Engineer: What surface does the binder cover on our target, the Clostridium glucose-specific phosphotransferase enzyme IIA component?

The target sequence is: MFSKLFMKKNDIVIYSPIKGKIVDISEVPDSVFSDKMMGEGIAVIPEDNIICSPVNGYVAQIFKTKHAILLKSSDDLEIIIHIGLETVNLNGEGFEVLINEGEDVTIGKELIKVDLEFMKNKGINTITPVVIINHADRNIIKYLGDKKAGATIMKIPQ

The starting 74-residue minibinder is: SLERLLVRFPPVQIGGRPRVVPRVLRVVDGQVVEARQVSRAEARRTFDRILARMSPSSRELAQAVYDYRSRFLQ

The two are predicted to dock like this:
Amino acid sequence: MFSKLFMKKNDIVIYSPIKGKIVDISEVPDSVFSDKMMGEGIAVIPEDNIICSPVNGYVAQIFKTKHAILLKSSDDLEIIIHIGLETVNLNGEGFEVLINEGEDVTIGKELIKVDLEFMKNKGINTITPVVIINHADRNIIKYLGDKKAGATIMKIPQ
Amino acid sequence: SLERLLVRFPPVQIGGRPRVVPRVLRVVDGQVVEARQVSRAEARRTFDRILARMSPSSRELAQAVYDYRSRFLQ
Repeated sequence: MFSKLFMKKNDIVIYSPIKGKIVDISEVPDSVFSDKMMGEGIAVIPEDNIICSPVNGYVAQIFKTKHAILLKSSDDLEIIIHIGLETVNLNGEGFEVLINEGEDVTIGKELIKVDLEFMKNKGINTITPVVIINHADRNIIKYLGDKKAGATIMKIPQ
Repeated sequence: SLERLLVRFPPVQIGGRPRVVPRVLRVVDGQVVEARQVSRAEARRTFDRILARMSPSSRELAQAVYDYRSRFLQ
């Protein structure tokens, strides 16, 4: 009950949704992400086929074409995971949603299965932005390079 | 120099109650040089101008984010 008043808050940690190489959002070859129009974040070049929740929270929205998902974290972060570039044009092909809107999630909960080979065969860039749309003035520490699913990719000190 | 506008919906306190109000950010050469609170109508007009310059696929994403955030407007 009183822990918030008398104890240091833990840093907010965001984990990799999938095994792959983490790059800064500025390196995404799509200006809507690289110019931070959607917010601050990173992107993963994926090396696996299942996108998992990077946070504890709930599913706020699954896009109709299943290529993106919006999460609300228990720390009130609003996070978009956008799978590949221009993938709205796949009209749901190559994606299998494993969860429902409104459902609670924990770190590592499976969200969307992605057919990476299908996407690569169509010449689709599979780079996957992970963006905090309500980052405001927060200081965000980024952890880049090769990561496994569940490794730390971003931290917000408190 | 490059100049662009962004629309944001940060939380604010109004009369001791948390609210979400629109802001327009003016960005010059990658730096925010001005941020001002605007009406819902001005936010919509500004967003529509931004949207008109995007690719079709980017417009769909930007529209979805705008719609989600705007649900929390006063």

Analyst: It covers a hydrophobic patch, including target F33, M37, M38 and F63, bordered by acidic residues. The binder's first strand and second helix make most of the contacts. All structures and binding outcomes here are computed predictions, not measurements.

Engineer: The first candidate is E60W+Y68V, in the binder's second helix. E60 grazes target V88, while Y68 rests against target A60, L70, E78 and I133. Upgrade or downgrade?

Analyst: A large predicted downgrade. The binder has no reliable placement. Losing the broad tyrosine contact is a plausible cause, though the new tryptophan may contribute.

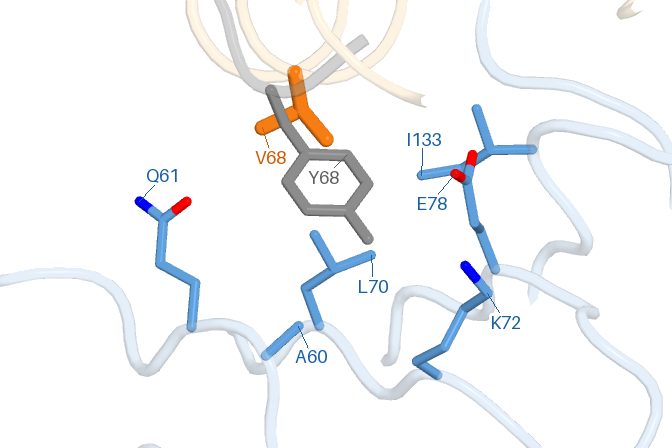
Y68V near target A60, L70, E78 and I133, with the old side chain gray, the new one orange and target residues blue. Here and below, any dashes link polar atoms that lie close in one sampled model; the description keeps to bonds found in a majority of the models.

Engineer: On that helix, L61 sits among target F33, M38, F63 and H82. Does L61W weaken the interaction?

Analyst: Yes, it is predicted to. Tryptophan reaches target V32 and I80 but leaves target F63, and binder Y68 loses contacts. The ring is probably too bulky and shifts the helix.

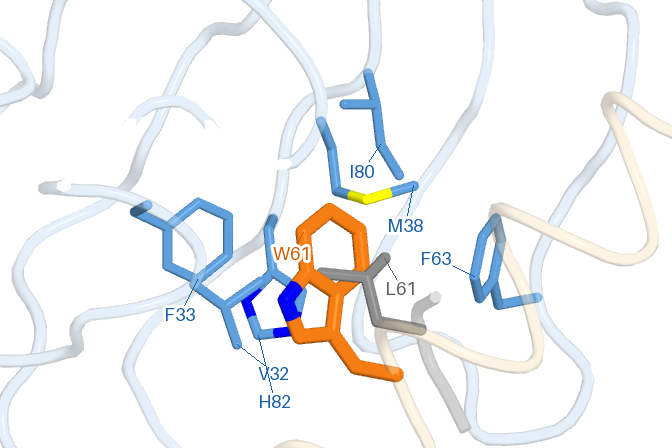
L61W among target V32, F33, M38, F63, I80 and H82.

Engineer: S58, a turn earlier, touches target V32. With S58H, would binding get stronger?

Analyst: Yes, predicted binding strengthens. Histidine keeps that contact and hydrogen-bonds to target D30, so a polar ring seems to suit the patch's edge. This becomes the template, the best design so far, on which edits are made.

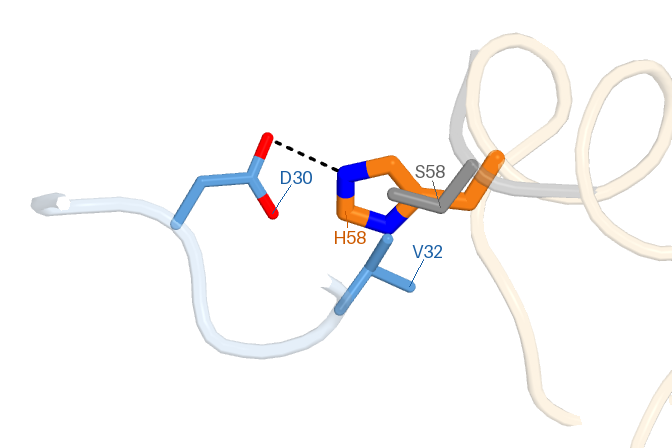
S58H beside target D30 and V32.

Engineer: Consider S57V+H58M+R69D, all in the second helix. S57 skims target E86, V88 and N89, H58 holds target D30 and V32, and R69 salt-bridges target E78. Stronger or weaker than the template?

Analyst: Much weaker in the prediction, with no dependable docking. Methionine cannot replace histidine's hydrogen bond, and aspartate may repel target E78, but the effects cannot be separated.

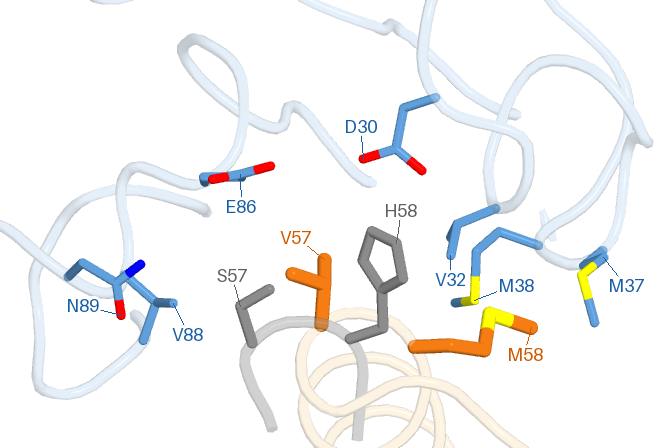
H58M and S57V near target D30, V32, E86 and V88.

Engineer: How does R8E+Y68F+R69E alter the interaction? R8, on the first strand, hydrogen-bonds to the backbone of target K36 and M37. Y68 lies on target A60, L70 and E78, and R69 pairs with that glutamate.

Analyst: The modelled interaction is diminished. F68 keeps the ring's contacts, but E8 loses the backbone bonds and E69 faces a like charge. Either acidic edit could be costly, as could removing the hydroxyl.

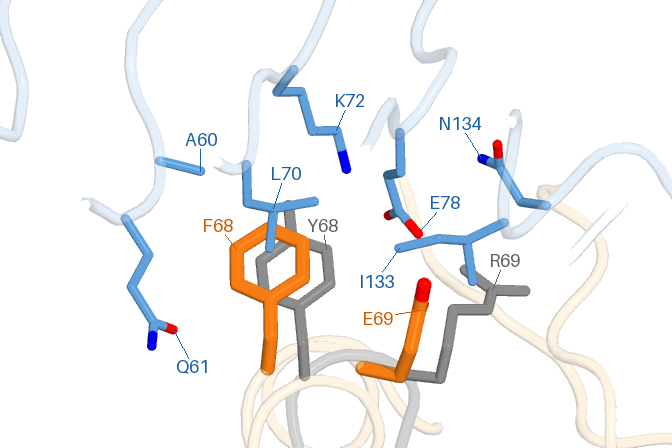
Y68F and R69E near target A60, L70, E78 and I133.

Engineer: On the first strand, R4 leans on target D35 and L6 on target M37. Claim: R4E+L6E binds better than the template. Agree or disagree?

Analyst: Disagree; it is predicted to bind far worse. E4 sits near target D35, E6 makes no lasting contact, and binder R8 loses its backbone bonds. Repulsion and lost hydrophobic packing probably loosen the strand.

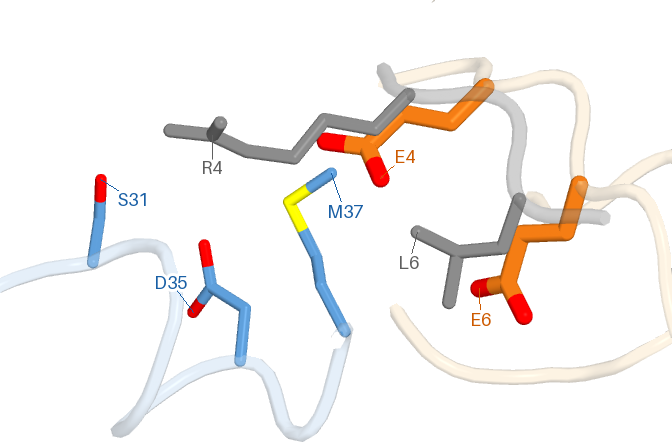
R4E and L6E near target S31, D35 and M37.

Engineer: P10R+G30R changes a first-strand residue and a loop residue, neither in steady contact with the target. Upgrade or downgrade?

Analyst: A predicted upgrade, and both edits join the template. Binder R30 salt-bridges target D35, while R10 has no stable partner. The bridge is the likelier explanation, although removing a strand proline could also help.

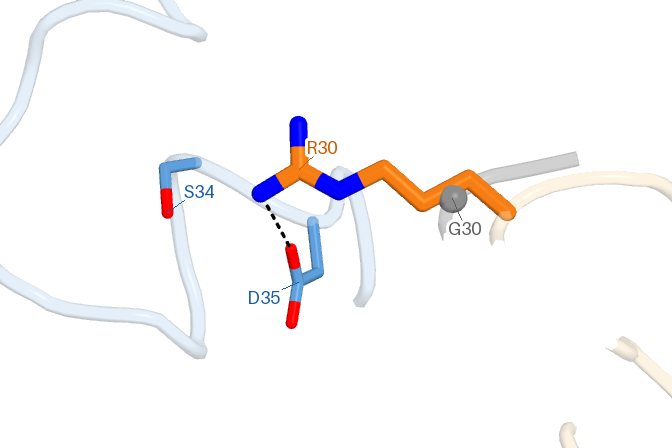
G30R beside target S34 and D35.

Engineer: Does R30N+H58D+Y68W weaken the interaction? R30 pairs with target D35, H58 bonds to target D30, and Y68 covers target A60, L70 and E78.

Analyst: Yes, the computed interaction weakens. N30 loses the bridge, and D58 brings negative charge beside target D30. Those changes may outweigh W68's hydrogen bond to target E78.

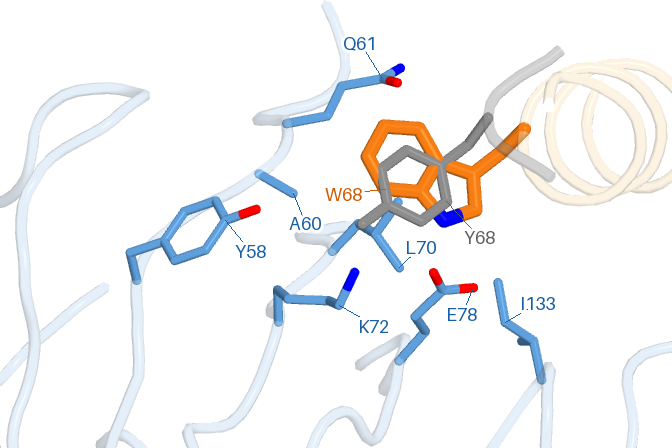
Y68W near target A60, L70 and E78.

Engineer: M54, in the loop before the second helix, touches target M37. Would M54I strengthen binding?

Analyst: No, it is expected to weaken instead. Isoleucine keeps that contact and adds target V32, while binder R69 loses its salt bridge. The local contacts do not explain the decline; perhaps branching suits this loop poorly.

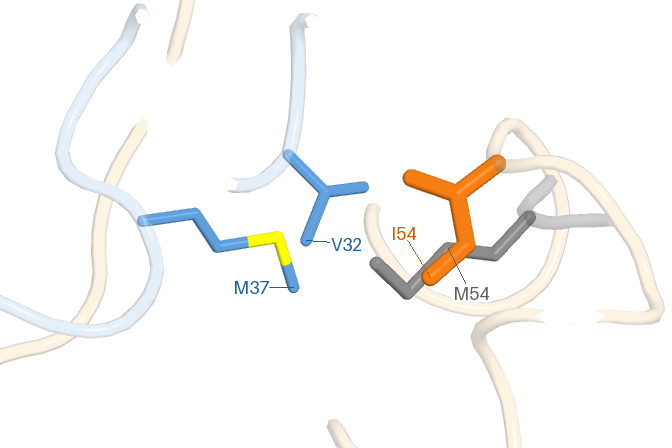
M54I beside target V32 and M37.

Engineer: Take R4F+S57A+R69E. R4 now hydrogen-bonds to the backbone of target D35, S57 bonds to target E86, and R69 bridges to target E78. A stronger binder or a weaker one?

Analyst: A stronger one by prediction, so all three enter the template. F4 lies against target D35 and M37, and A57 against target E86. Binder R8 switches to the backbone of target I133, and binder R10 reaches target N134. Better packing may offset placing E69 near the like-charged target E78.

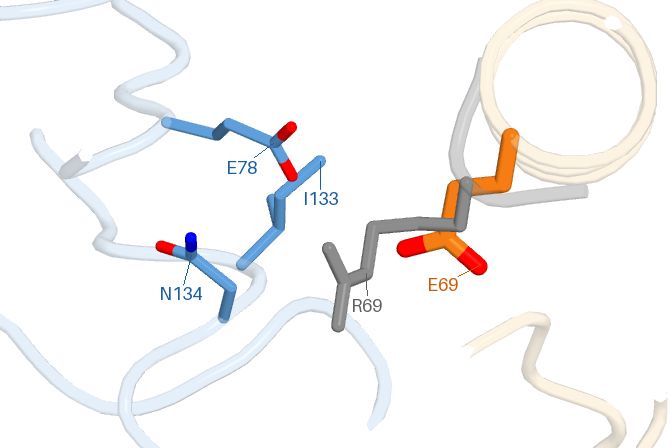
R69E near target E78, I133 and N134.

Engineer: Loop residue S55 has no consistent target contact. How does S55P alter the interaction?

Analyst: The predicted interaction is greatly diminished. Proline only brushes target V32, while binder M54 leaves target M37 and binder R8 loses its bond to target I133. Its rigid backbone may distort the approach to the helix.

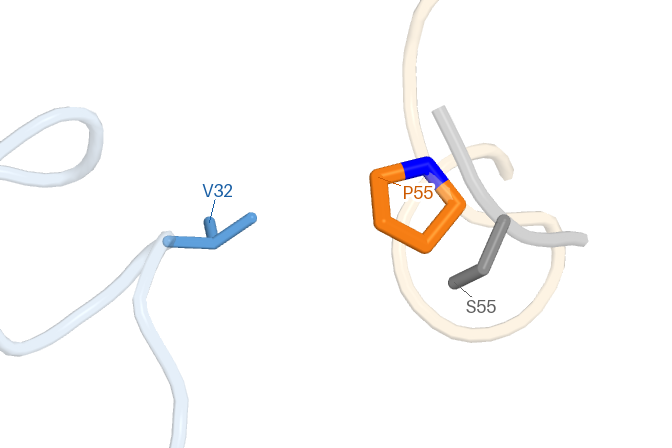
S55P beside target V32.

Engineer: Claim: F47A+M54I+A64G beats the template. F47, in the first helix, stays off the target, M54 touches target M37, and second-helix A64 touches target F63. Agree?

Analyst: Disagree; modelled binding is worse. I54 loses contact and G64 only skims target Q61 and F63, although binder E60 gains hydrogen bonds. Reduced packing or a less stable fold could be responsible.

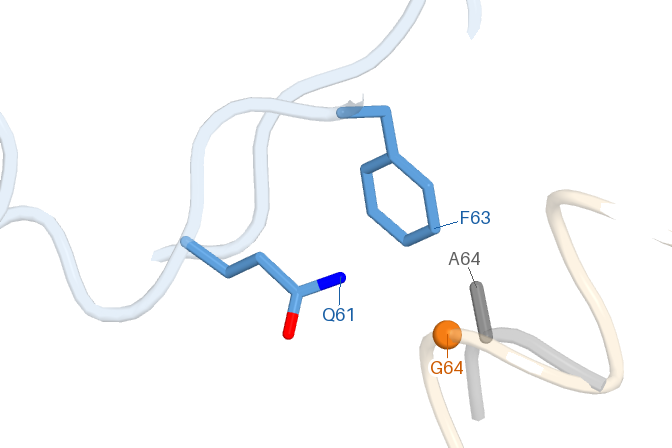
A64G near target Q61 and F63.

Engineer: What about M54I+S55P together, where M54 meets target M37 and S55 has no regular partner? Upgrade or downgrade?

Analyst: A large predicted downgrade. I54 retains target M37 and P55 grazes target V32, but binder R8 again loses target I133. Each edit is unfavorable alone, and neither appears to rescue the other.

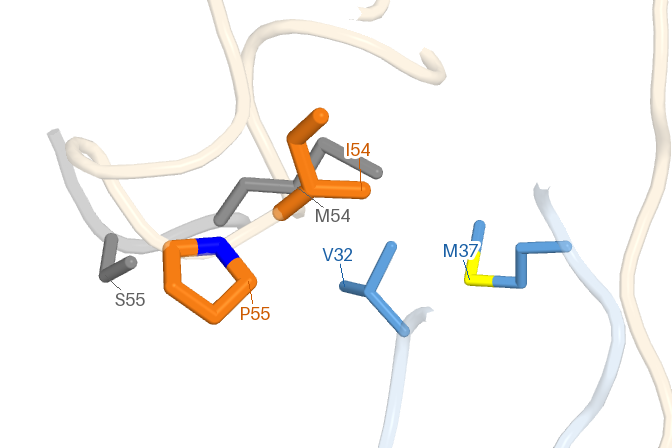
M54I and S55P near target V32 and M37.

Engineer: Does L5E+M54I weaken the interaction? First-strand L5 makes no steady target contact, and M54 rests on target M37.

Analyst: Yes, predicted binding drops sharply. E5 finds no partner, and I54 scarcely reaches target M37. The drop is larger than M54I alone gives on an earlier template, so L5 may support the binder's fold.

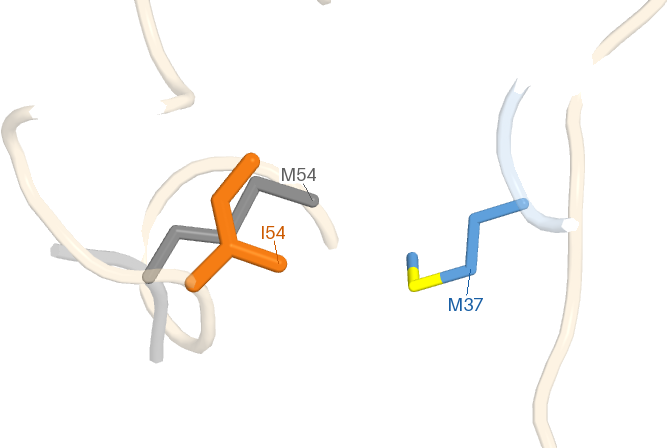
M54I beside target M37.

Engineer: Would Q37R+A64G+E69R strengthen binding? Q37, on the third strand, is out of contact, A64 touches target F63, and E69 lies near target E78.

Analyst: No, it is expected to weaken greatly. R69 regains its salt bridge, but G64 hardly meets target F63, and binder R10 and R30 lose packing. Glycine may loosen the helix; the restored bridge is not enough to save this combination.

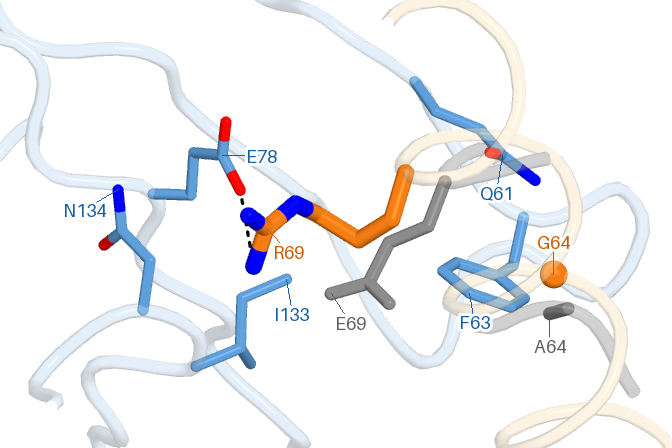
E69R and A64G near target Q61, F63, E78 and I133.

Engineer: In L6E+R10E+F72R, L6 starts against target M37, R10 bonds to the backbone of target I133 and touches target N134, and second-helix F72 has no steady contact. Stronger or weaker?

Analyst: Far weaker, as modelled. R72 salt-bridges target E78, but E6 only grazes target K36 and M37, and E10 loses contact. Acidic residues on this strand again seem poorly tolerated.

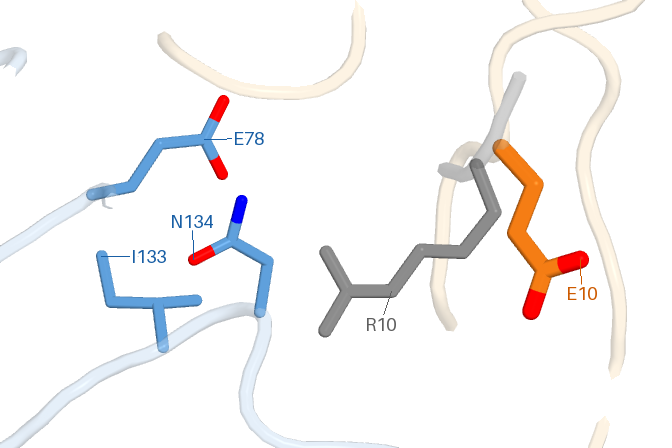
R10E near target E78, I133 and N134.

Engineer: First-strand Q13 has no lasting target contact. How does Q13P alter the interaction?

Analyst: It leaves the predicted interaction about the same, and the template stays. Proline also makes no contact, which probably explains the tolerance, although binder F4 slips off target D35.

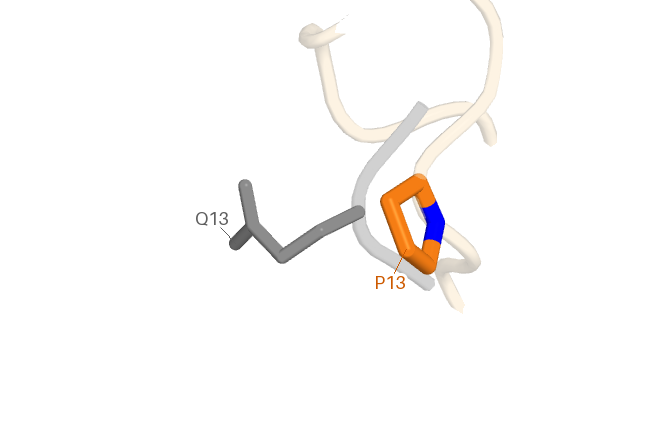
Q13P, with no target residue close enough to be drawn.

Engineer: F4 lies against target D35 and M37. Claim: F4R binds better than the template. Agree or disagree?

Analyst: Disagree; predicted binding is far worse. Arginine keeps both contacts and even salt-bridges target D35, but binder R8, R10 and A57 lose contacts with target I133, N134 and E86, respectively. This single edit isolates the value of phenylalanine, which may seat the strand better.

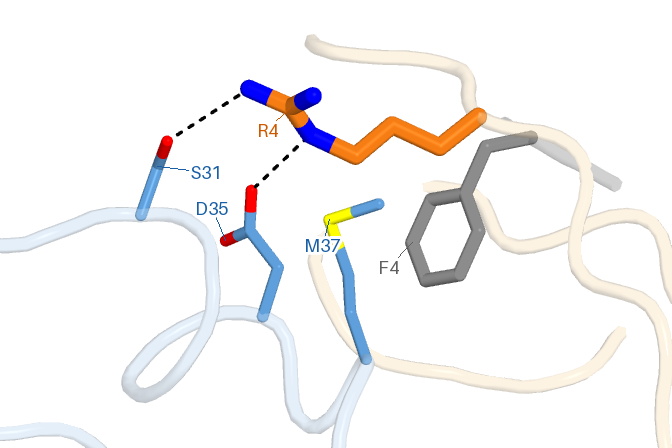
F4R near target S31, D35 and M37.

Engineer: Which design is best overall?

Analyst: The one carrying R4F+P10R+G30R+S57A+S58H+R69E. It has a confidently modelled interface and is predicted to bind far better than the start.

Its sequence is: SLEFLLVRFRPVQIGGRPRVVPRVLRVVDRQVVEARQVSRAEARRTFDRILARMSPAHRELAQAVYDYESRFLQ

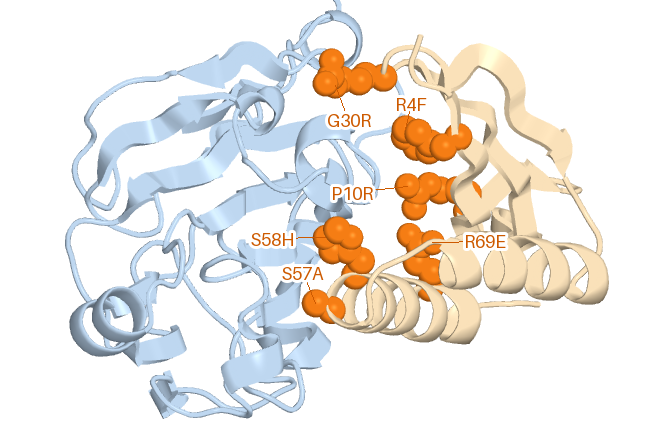
The final complex, with the target pale blue, the binder pale orange and side chains that differ from the start as orange spheres.

Engineer: What does this target want from a binder?

Analyst: The predictions favor a closely fitted hydrophobic center: F4 and L6 on target M37, L61 among target F33, M38, F63 and H82, and M54 in the loop. Combined edits also point, less firmly, to A64 against target F63 and an aromatic ring at binder position 68.

At the acidic rim, they favor hydrogen-bond donors and positive charge: H58 at target D30, probably R30 at target D35, and R8 and R10 along the target backbone. A salt bridge alone is no guarantee, as binder positions 4 and 69 show.

They disfavor tryptophan at binder position 61, isoleucine at 54, proline at 55 and arginine at 4. On the evidence of combinations, also avoid glycine at 64 and glutamates along the first strand.